Interviewer: The target is a dinitrogenase iron-molybdenum cofactor biosynthesis domain-containing protein: MMLKIAVPTVGGSFSAHFGGADRFAFFEVDDQTRRIVSSTSAAPPPHEQGSFPTWLKEQGCHVILAGGMGPRAVAMLEGFGIRAVVGIAGDRPEAVVQDFLEDRLSASGEPCHDHGAHGCGQHGA

The starting nanobody, numbered sequentially along its chain, is: QVQLVESGGGLVQAGGSLRLSCAASGSSSSIDYYGWYRQAPGKQRELVAAINSEGNTYYADSVKGRFTLSRDNAKNTVYLQMNSLKPEDTAVYYCNVVRRGFYWGQGTQVTVSS

Backbone model:
């Protein structure tokens, strides 16, 4: 299956903040073979409230991997059918995407999502 | 790590209804985001509907007003109620979860006859 994953970048490196990106890298991936098939990048519109999520909807991506992202941006993206995976740490965009495909995102890159009174969502079985 | 089992597909006449279910199992962690994709013969898989942990939903334009997605967190299950079905809704429907990777069910066939 071919899916599109977006990653915010600054100067070609993974950006710690979604809203601070100067470009987005887009990776076409085959999730059965867990391979990156191709990549592109594009400059988003000027950063205004809602401009990045709306523009990302137009790019047709299925998933965004980001470090920090405000809850309003998460809600907009997921309301557009774009899964927002936040709390990701990394440097090279391609490596971040490959780690995601292989289910290797580390505990240091796993966010503590806002759960209200409960602990982080990374607590597993 | 996460296993997804779809059910509820079948053959139905145009104008009819079906309810798809997707039960998630595996890790005890809660699932933040469920999606339903569909793939018709000779076409690319498309996202049809999605629901996040807060209950926010997405629907493709082709299904808005006809399909309703809901979740039961106690059962780790999502439901896709499909009303007013059309022959163009004929496809294999796949449940999807995105956590630290993609997880897919094996799919359930929906066939809508004219």
């Amino acid at each position: 299956m071919m899916l599109k994953i977006a990653v915010p970048t600054v100067g070609g490196s993974f950006s710690a903040h979604f809203g601070g990106a100067d470009r987005f890298a887009f990776f076409e991936v085959d999730d059965q073979t867990r391979r990156i098939v191709s990549s592109t990048s594009a400059a988003p519109p000027p950063h205004e409230q809602g401009s990045f999520p709306t523009w990302l909807k137009e790019q047709g991506c299925h998933v965004i991997l980001a470090g920090g992202m405000g809850p309003r941006a998460v809600a907009m993206l997921e309301g557009f059918g774009i899964r927002a995976v936040v709390g990701i740490a990394g440097d090279r965009p391609e490596a971040v995407v490959q780690d995601f495909l292989e289910d290797r995102l580390s505990a240091s890159g796993e966010p503590c999502h806002d759960h209200g009174a409960h602990g982080c969502g990374q607590h597993g079985a | 790590q996460v296993q997804l089992v779809e059910s509820g597909g079948g053959l139905v006449q145009a104008g009819g209804s079906l309810r798809l279910s997707c039960a998630a199992s595996g890790s005890s962690s809660s699932i933040d985001y469920y999606g339903w994709y569909r793939q018709a013969p000779g076409k690319q898989r498309e996202l049809v509907a999605a629901i996040n942990s807060e209950g926010n939903t997405y629907y493709a334009d082709s299904v808005k007003g006809r399909f309703t997605l809901s979740r039961d967190n106690a059962k780790n299950t999502v439901y896709l109620q499909m009303n007013s079905l059309k022959p163009e809704d004929t496809a294999v429907y796949y449940c999807n979860v995105v956590r630290r990777g993609f997880y897919w069910g094996q799919g359930t066939q929906v066939t809508v006859s004219s």

Designer: The structures and the direction of every binding change are computational predictions, unconfirmed by measurement.

Interviewer: With the starting nanobody as the template, what do Ser28Asn and Tyr33Glu in CDR1 do?

Designer: The pair is computed to be strongly unfavorable. Binder Ser28 has no stable contact, but Tyr33 rests against target Glu78 and Arg83 and hydrogen-bonds to the Gly81 backbone. The variant cannot be placed reliably. Losing the ring and bringing an acid near target Glu78 may be responsible, though the mutations are not separated.

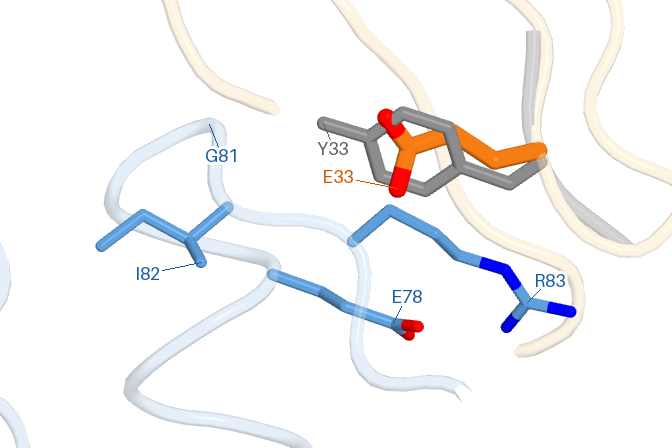
Tyr33Glu is overlaid on the template's pose near target Glu78, Gly81 and Arg83, with the old side chain gray, the new one orange and target residues blue. Only one of the repeated predictions is pictured each time, with dashes for its possible hydrogen bonds; some don't hold up in repeat predictions, and the text doesn't count them.

Interviewer: What about Ser29Phe in CDR1 with Arg99Ser in CDR3?

Designer: That design is a poorer predicted binder. Binder position 29 makes no lasting contact in either form, and position 99 only grazes the target around Val85 and Phe100. Elsewhere, binder Arg45 gains a salt bridge to target Asp31, while binder Phe102 gains a backbone hydrogen bond to target Arg34 and leaves Ile5. These shifts do not clearly explain the decline.

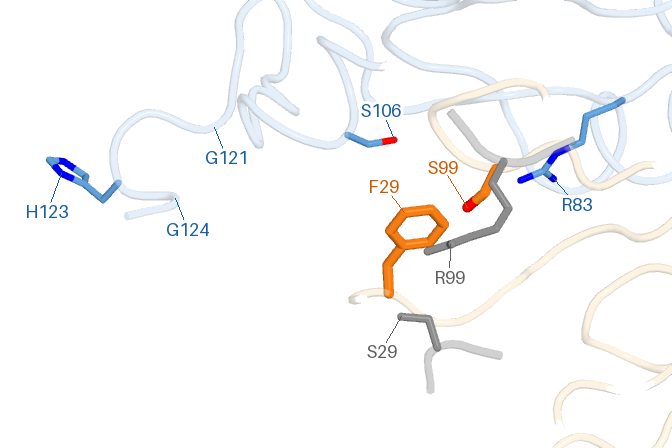
Ser29Phe and Arg99Ser are shown with target Arg83, Ser106 and His123.

Interviewer: And Val98Tyr with Arg99Leu, both in CDR3?

Designer: The modelled interface deteriorates sharply, leaving no dependable binding arrangement. Binder Val98 nestles against target Val63, Arg83 and Phe100, and its backbone hydrogen-bonds to that arginine. Tyrosine may be too large for this space, although removing the neighboring charge could also matter.

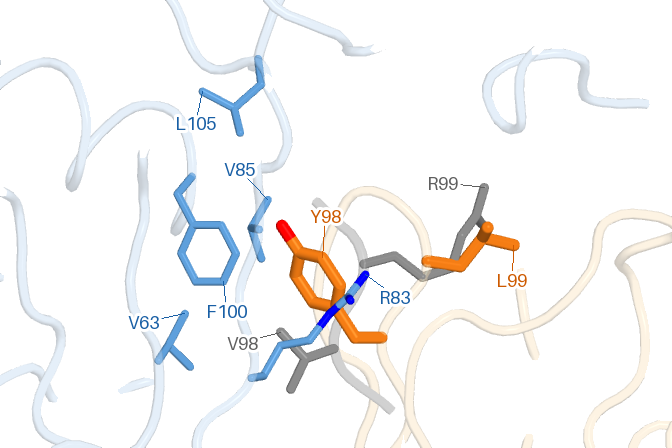
Val98Tyr and Arg99Leu are laid onto the template's pose beside target Val63, Arg83, Val85 and Phe100.

Interviewer: How does Arg99Lys fare alone?

Designer: It is predicted to be tolerated, with essentially no change. Lysine keeps the positive charge and brushes target Val85 and Phe100 as arginine does, which suggests that either long, basic side chain serves at this peripheral position. The template keeps its arginine.

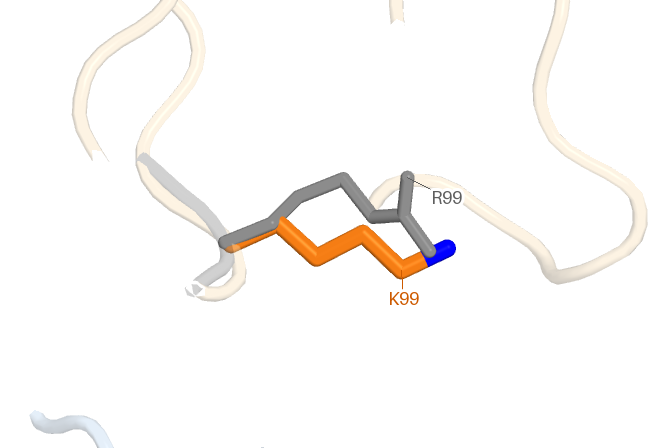
Arg99Lys is shown with no target residue near enough to be drawn.

Interviewer: Further along CDR3, what happens with Arg100Ser and Phe102Tyr?

Designer: Together they are predicted to be severely damaging. Binder Arg100 lies against target Leu105, while binder Phe102 sits in a largely hydrophobic patch formed by target Leu3, Ile5, Asp31, Val63, Phe100 and Leu101. The variant has no trustworthy placement. Burying a hydroxyl in that patch could be costly, and so could shortening the arginine.

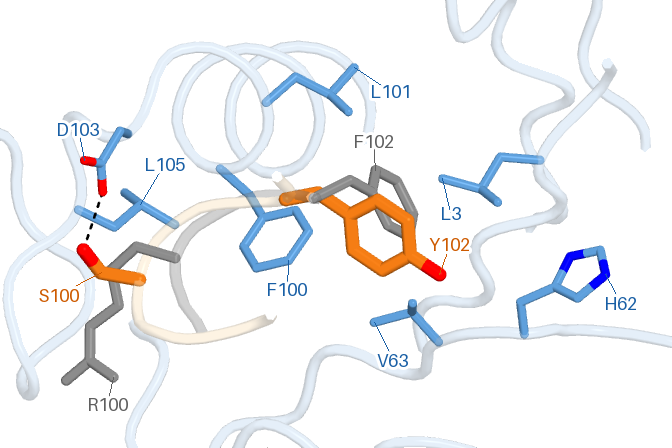
Arg100Ser and Phe102Tyr appear with target Leu3, Val63, Phe100, Leu101 and Leu105.

Interviewer: What comes of Asp32Tyr in CDR1 with Val98Gln in CDR3?

Designer: This is a much poorer predicted binder, and its position on the target is uncertain. Tyrosine cannot reproduce the salt bridge from binder Asp32 to target Arg83, and glutamine puts a polar amide where valine meets target Val63 and Phe100. Either change could account for the result.

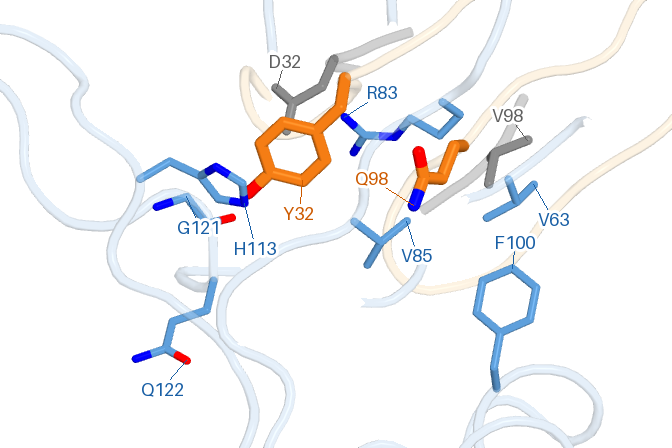
Asp32Tyr and Val98Gln are superimposed on the template's pose with target Val63, Arg83 and Phe100.

Interviewer: In CDR2, how do Thr57Tyr and Tyr58His do?

Designer: They are computed to be highly unfavorable. Binder Thr57 only skims target Gly79, whereas binder Tyr58 covers target Gly79, Phe80 and Gly81 at the end of a helix. Glycines leave backbone exposed for a broad ring to lie on. Histidine may cover it less well, or the added bulk next door may interfere, but no reliable complex emerges to decide.

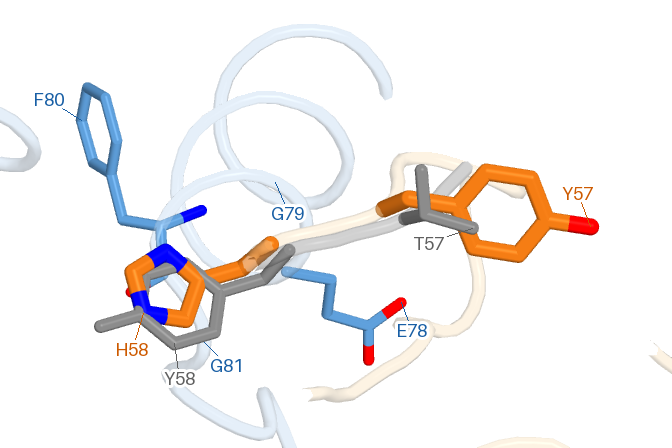
Thr57Tyr and Tyr58His are overlaid on the template's pose by target Gly79, Phe80 and Gly81.

Interviewer: Back in CDR1, what does Tyr33Arg do by itself?

Designer: The modelled interface deteriorates greatly. The arginine forms a salt bridge with target Glu78 and preserves the contacts with target Gly81 and Arg83. However, binder Asn52 loses its hydrogen bond to that glutamate, and binder Phe102 parts from target Asp31. I infer that a new charge pair cannot replace the flat ring here.

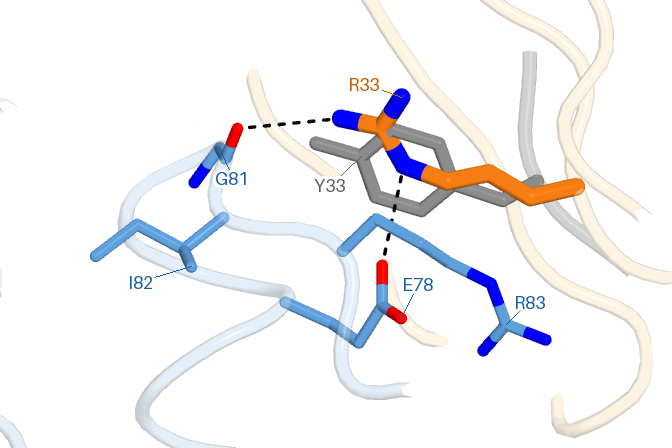
Tyr33Arg is shown among target Glu78, Gly81, Ile82 and Arg83.

Interviewer: And Asn52His in CDR2?

Designer: It gives a poorer predicted binder. Like asparagine, histidine touches and hydrogen-bonds to target Glu78, and it also bonds to that residue's backbone. Binder Asn56 gains a bond to the same glutamate. Meanwhile binder Tyr33 loses its bond to target Gly81, and binder Phe102 loses contact with target Asp31, so the local gains may come at the expense of the wider fit.

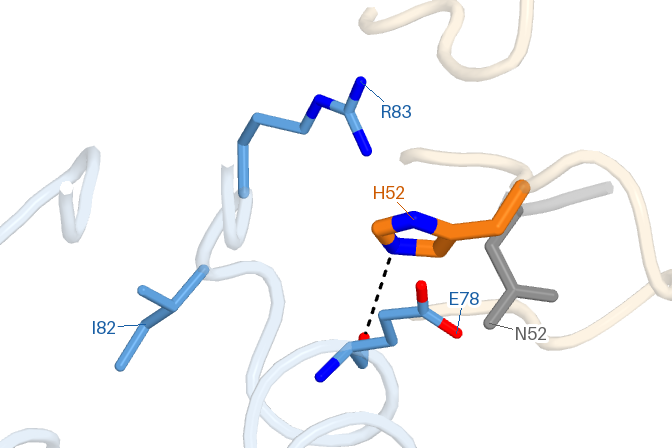
Asn52His appears beside target Glu78, Ile82 and Arg83.

Interviewer: What is the effect of Phe102Asp in CDR3?

Designer: It is predicted to be very damaging, with no convincing bound structure. The ring that contacts target Leu3, Ile5, Val63, Phe100 and Leu101 gives way to a short, charged group. Stripping water from a carboxylate in such oily surroundings is probably expensive, and target Asp31 may repel it too.

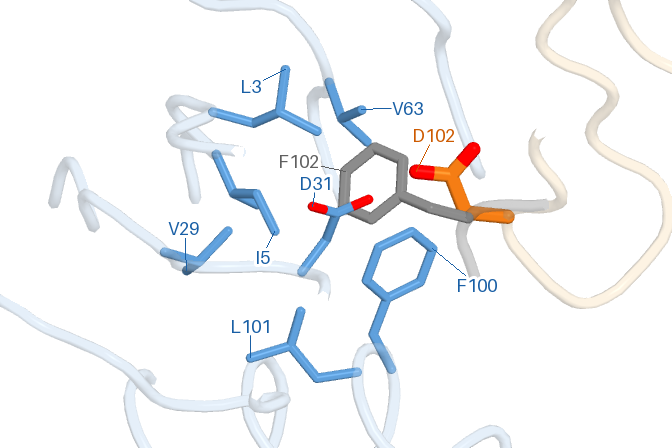
Phe102Asp is laid onto the template's pose amid target Leu3, Asp31, Val63 and Phe100.

Interviewer: How about Tyr33Met in CDR1?

Designer: That mutation is computed to be strongly unfavorable. Methionine still lies against target Glu78 and Arg83, and its backbone bonds to the arginine, but the bond to target Gly81 disappears. Binder Phe102 also loses target Leu101. As with arginine at this position, a flexible chain seems a poor substitute for a rigid ring.

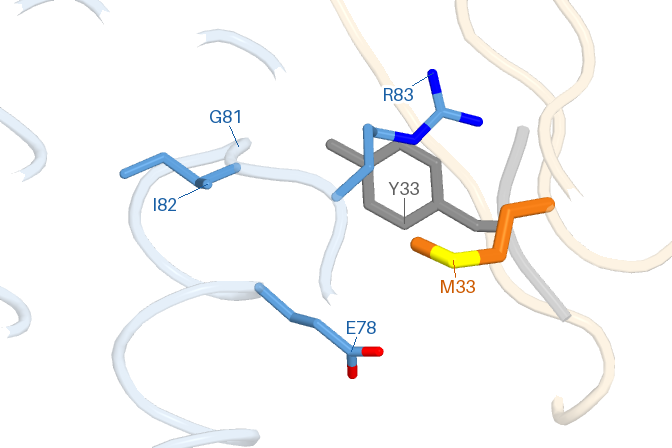
Tyr33Met is drawn with target Glu78, Gly81 and Arg83.

Interviewer: What do Arg99Ser and Phe102Pro do together in CDR3?

Designer: They make a far poorer predicted binder that finds no clear docking position. Binder Arg99 hardly reaches the target, but Phe102 fills the hydrophobic patch around target Leu3 and Phe100. Proline has little reach and constrains the backbone, so it may distort the loop, though the serine could contribute.

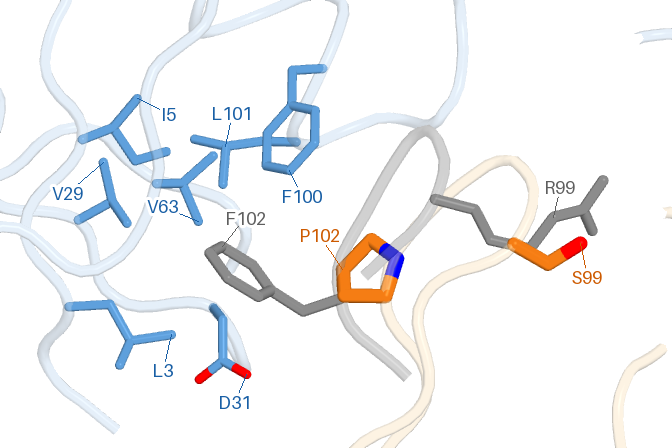
Arg99Ser and Phe102Pro are superimposed on the template's pose near target Leu3, Val63 and Phe100.

Interviewer: And Phe102Ile on its own?

Designer: The modelled interface improves, and this design becomes the template. Isoleucine keeps only target Leu3 and Phe100 from the phenylalanine's partners. The salt bridge from binder Asp32 to target Arg83 also drops out, as does the bond from binder Tyr33 to target Gly81. The contacts therefore do not explain the gain, although a compact, branched hydrophobe may sit more comfortably in the patch.

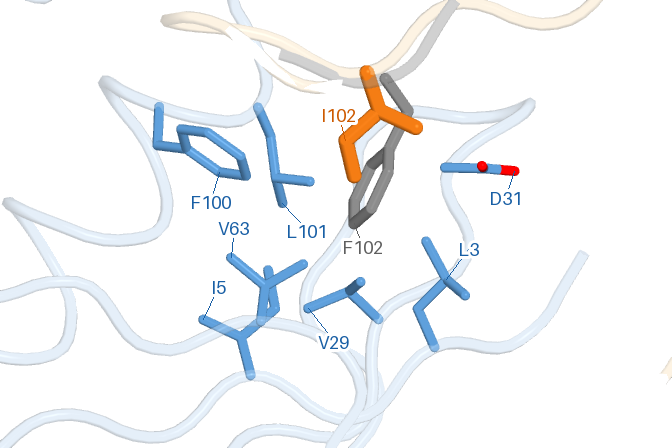
Phe102Ile is shown with target Leu3, Ile5, Asp31, Val63 and Phe100.

Interviewer: With Ile102 carried forward, what do Arg99Ile and Arg100Ile do in CDR3?

Designer: The combination is predicted to be severely damaging. In this template, binder Arg99 remains peripheral, while Arg100 hydrogen-bonds to the backbone of target Ser106 and leans on Ala107. An isoleucine side chain cannot make that bond, and the pair turns a charged stretch of loop greasy. Either effect might explain why the variant cannot be positioned with confidence.

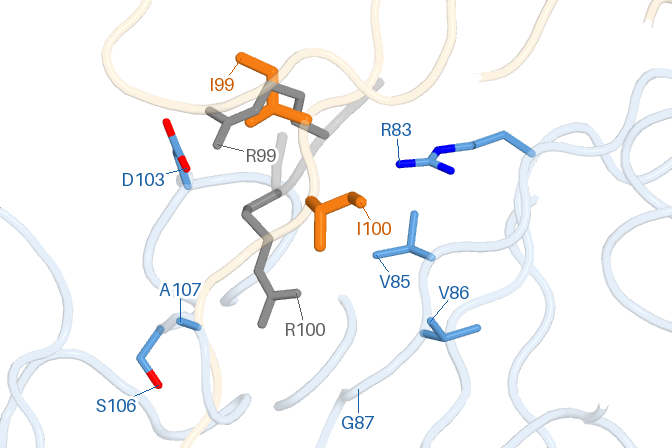
Arg99Ile and Arg100Ile are overlaid on the template's pose with target Val85, Ser106 and Ala107.

Interviewer: What about Asn52Asp in CDR2 with Tyr103Phe in CDR3?

Designer: The modelled interface deteriorates badly, and no credible complex results. In the template, binder Asn52 hydrogen-bonds to target Glu78, and binder Tyr103 to target Asp103. Each mutation removes a donor facing an acid, and aspartate adds a like charge. Both are plausible causes, and this design cannot distinguish them.

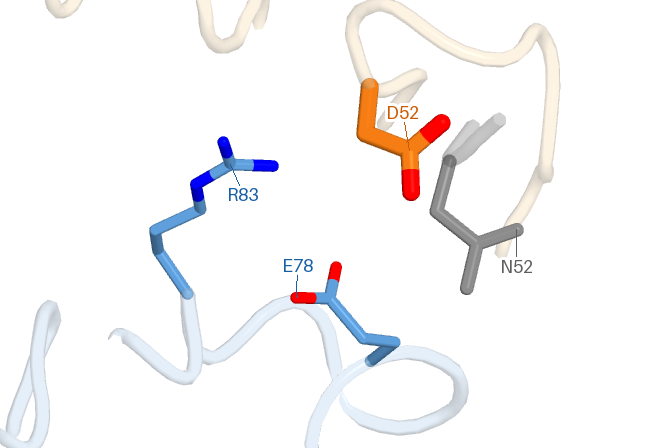
Asn52Asp is drawn near target Glu78 and Arg83.

Interviewer: How does Tyr58Lys in CDR2 fare with Tyr103Ile in CDR3?

Designer: This design is computed to be highly unfavorable, with its binding geometry unresolved. Lysine lacks the flat face that covers target Gly79, Phe80 and Gly81, and isoleucine has no hydroxyl to offer target Asp103. That suggests at least one of these binder tyrosines is important.

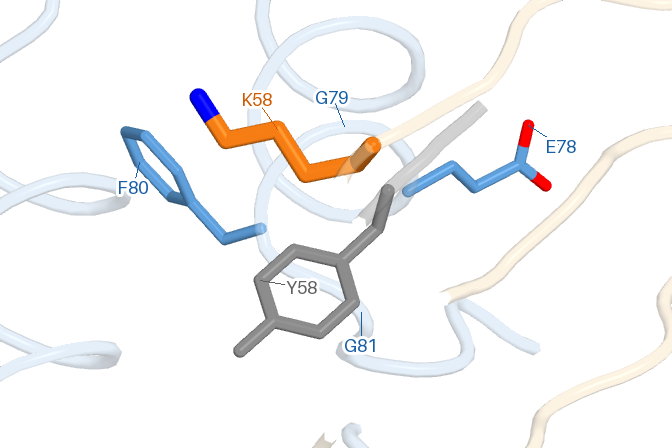
Tyr58Lys appears alongside target Glu78, Gly79, Phe80 and Gly81.

Interviewer: What happens with Tyr33His in CDR1 and Val98Ile in CDR3?

Designer: The pair is predicted to be advantageous, and both join Ile102 in the template. Binder His33 stays against target Arg83 but leaves Glu78, while binder Ile98 keeps all of valine's contacts. The salt bridge from binder Asp32 to target Arg83 returns, binder Asn56 meets target Ala75, and binder Arg100 bonds to the backbone of target Ala107. Binder Asn52 loses its hydrogen bond to target Glu78. Histidine preserves a flat ring and isoleucine may fill its space more fully, but neither can be credited alone.

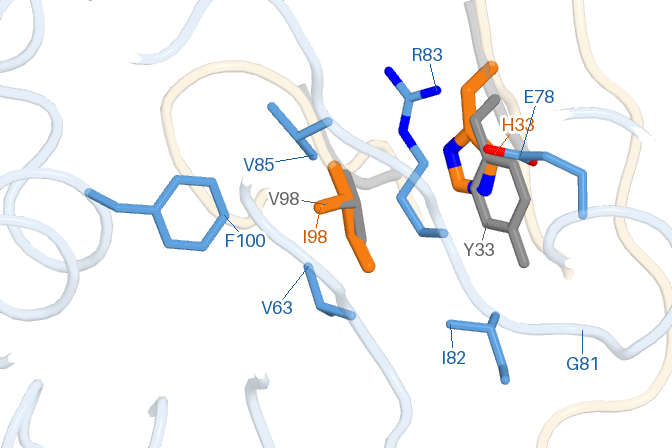
Tyr33His and Val98Ile are shown with target Val63, Glu78, Arg83 and Phe100.

Interviewer: From there, what do His33Thr and Tyr34Phe do in CDR1?

Designer: They yield a much poorer predicted binder. Threonine replaces histidine's packing against target Arg83 with hydrogen bonds, and binder position 34, previously without a stable contact, now grazes that arginine. Binder Tyr37 and Asn96 bond to it too. Yet it loses the salt bridge with binder Asp32 and the backbone bond with Ile98, and binder Tyr58 slips off target Gly79. The new bonds apparently do not compensate for the arrangement they displace.

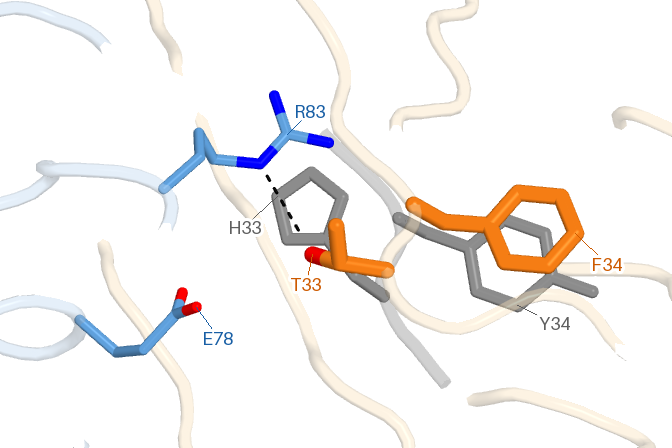
His33Thr and Tyr34Phe are drawn beside target Glu78 and Arg83.

Interviewer: And Asn56Ser with Tyr58Phe in CDR2?

Designer: They are computed to be unfavorable, so the template stands. The shorter serine no longer reaches target Ala75, and phenylalanine keeps target Phe80 and Gly81 but not Gly79. Binder Asn52 also leaves target Glu78, and binder Arg100 loses its bond to target Ala107. Trimming these side chains together seems to loosen the fit along the target's helix.

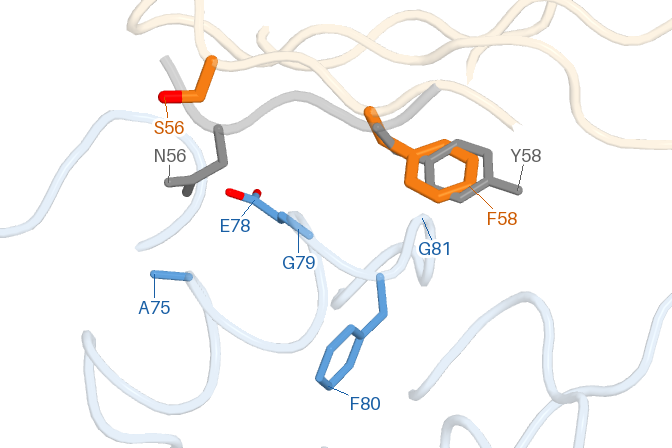
Asn56Ser and Tyr58Phe appear with target Ala75, Gly79, Phe80 and Gly81.

Interviewer: Which design is best overall?

Designer: The one carrying Tyr33His, Val98Ile and Phe102Ile is a far better predicted binder than the start, and its interface is modelled with confidence: QVQLVESGGGLVQAGGSLRLSCAASGSSSSIDHYGWYRQAPGKQRELVAAINSEGNTYYADSVKGRFTLSRDNAKNTVYLQMNSLKPEDTAVYYCNVIRRGIYWGQGTQVTVSS

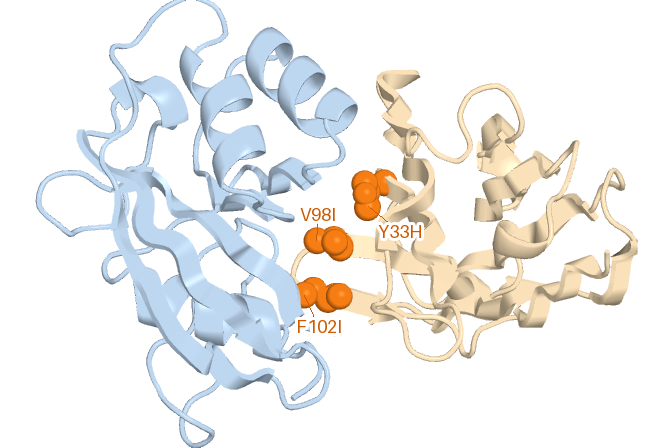
The whole final complex shows the target in pale blue, the binder in pale orange and the side chains that differ from the start as orange spheres.

Interviewer: So what does this target want from a binder?

Designer: The predictions favor branched hydrophobic side chains in CDR3, with binder Ile98 against target Val63, Arg83 and Phe100, and binder Ile102 against target Leu3, Asp31 and Phe100. Of the retained mutations, only Phe102Ile shows its predicted benefit in isolation. Around target Arg83, they favor an acid at binder position 32, a flat ring such as histidine or tyrosine at 33, and a backbone hydrogen bond from 98.

They also favor keeping the surrounding contacts, though much of that evidence comes from paired mutations. Binder Asn52, Asn56 and Tyr58 follow the target's helix from Ala75 to the loop at Gly81. Binder Arg100 bonds to the backbone of target Ser106 and Ala107, and binder Tyr103 to target Asp103. Binder position 99 accepts arginine or lysine. The framework's Tyr37, Arg45, Leu47 and Trp104 also touch the target but are never varied.

The predictions argue against an acid at binder position 102, flexible chains at 33 and histidine at 52. Less directly, they discourage tyrosine or proline at 102 and tyrosine or glutamine at 98. Extra hydrogen bonds or salt bridges are no guarantee of better predicted binding here, and the favored design is the one whose side chains appear to match the shape of the hydrophobic patch and the space around target Arg83.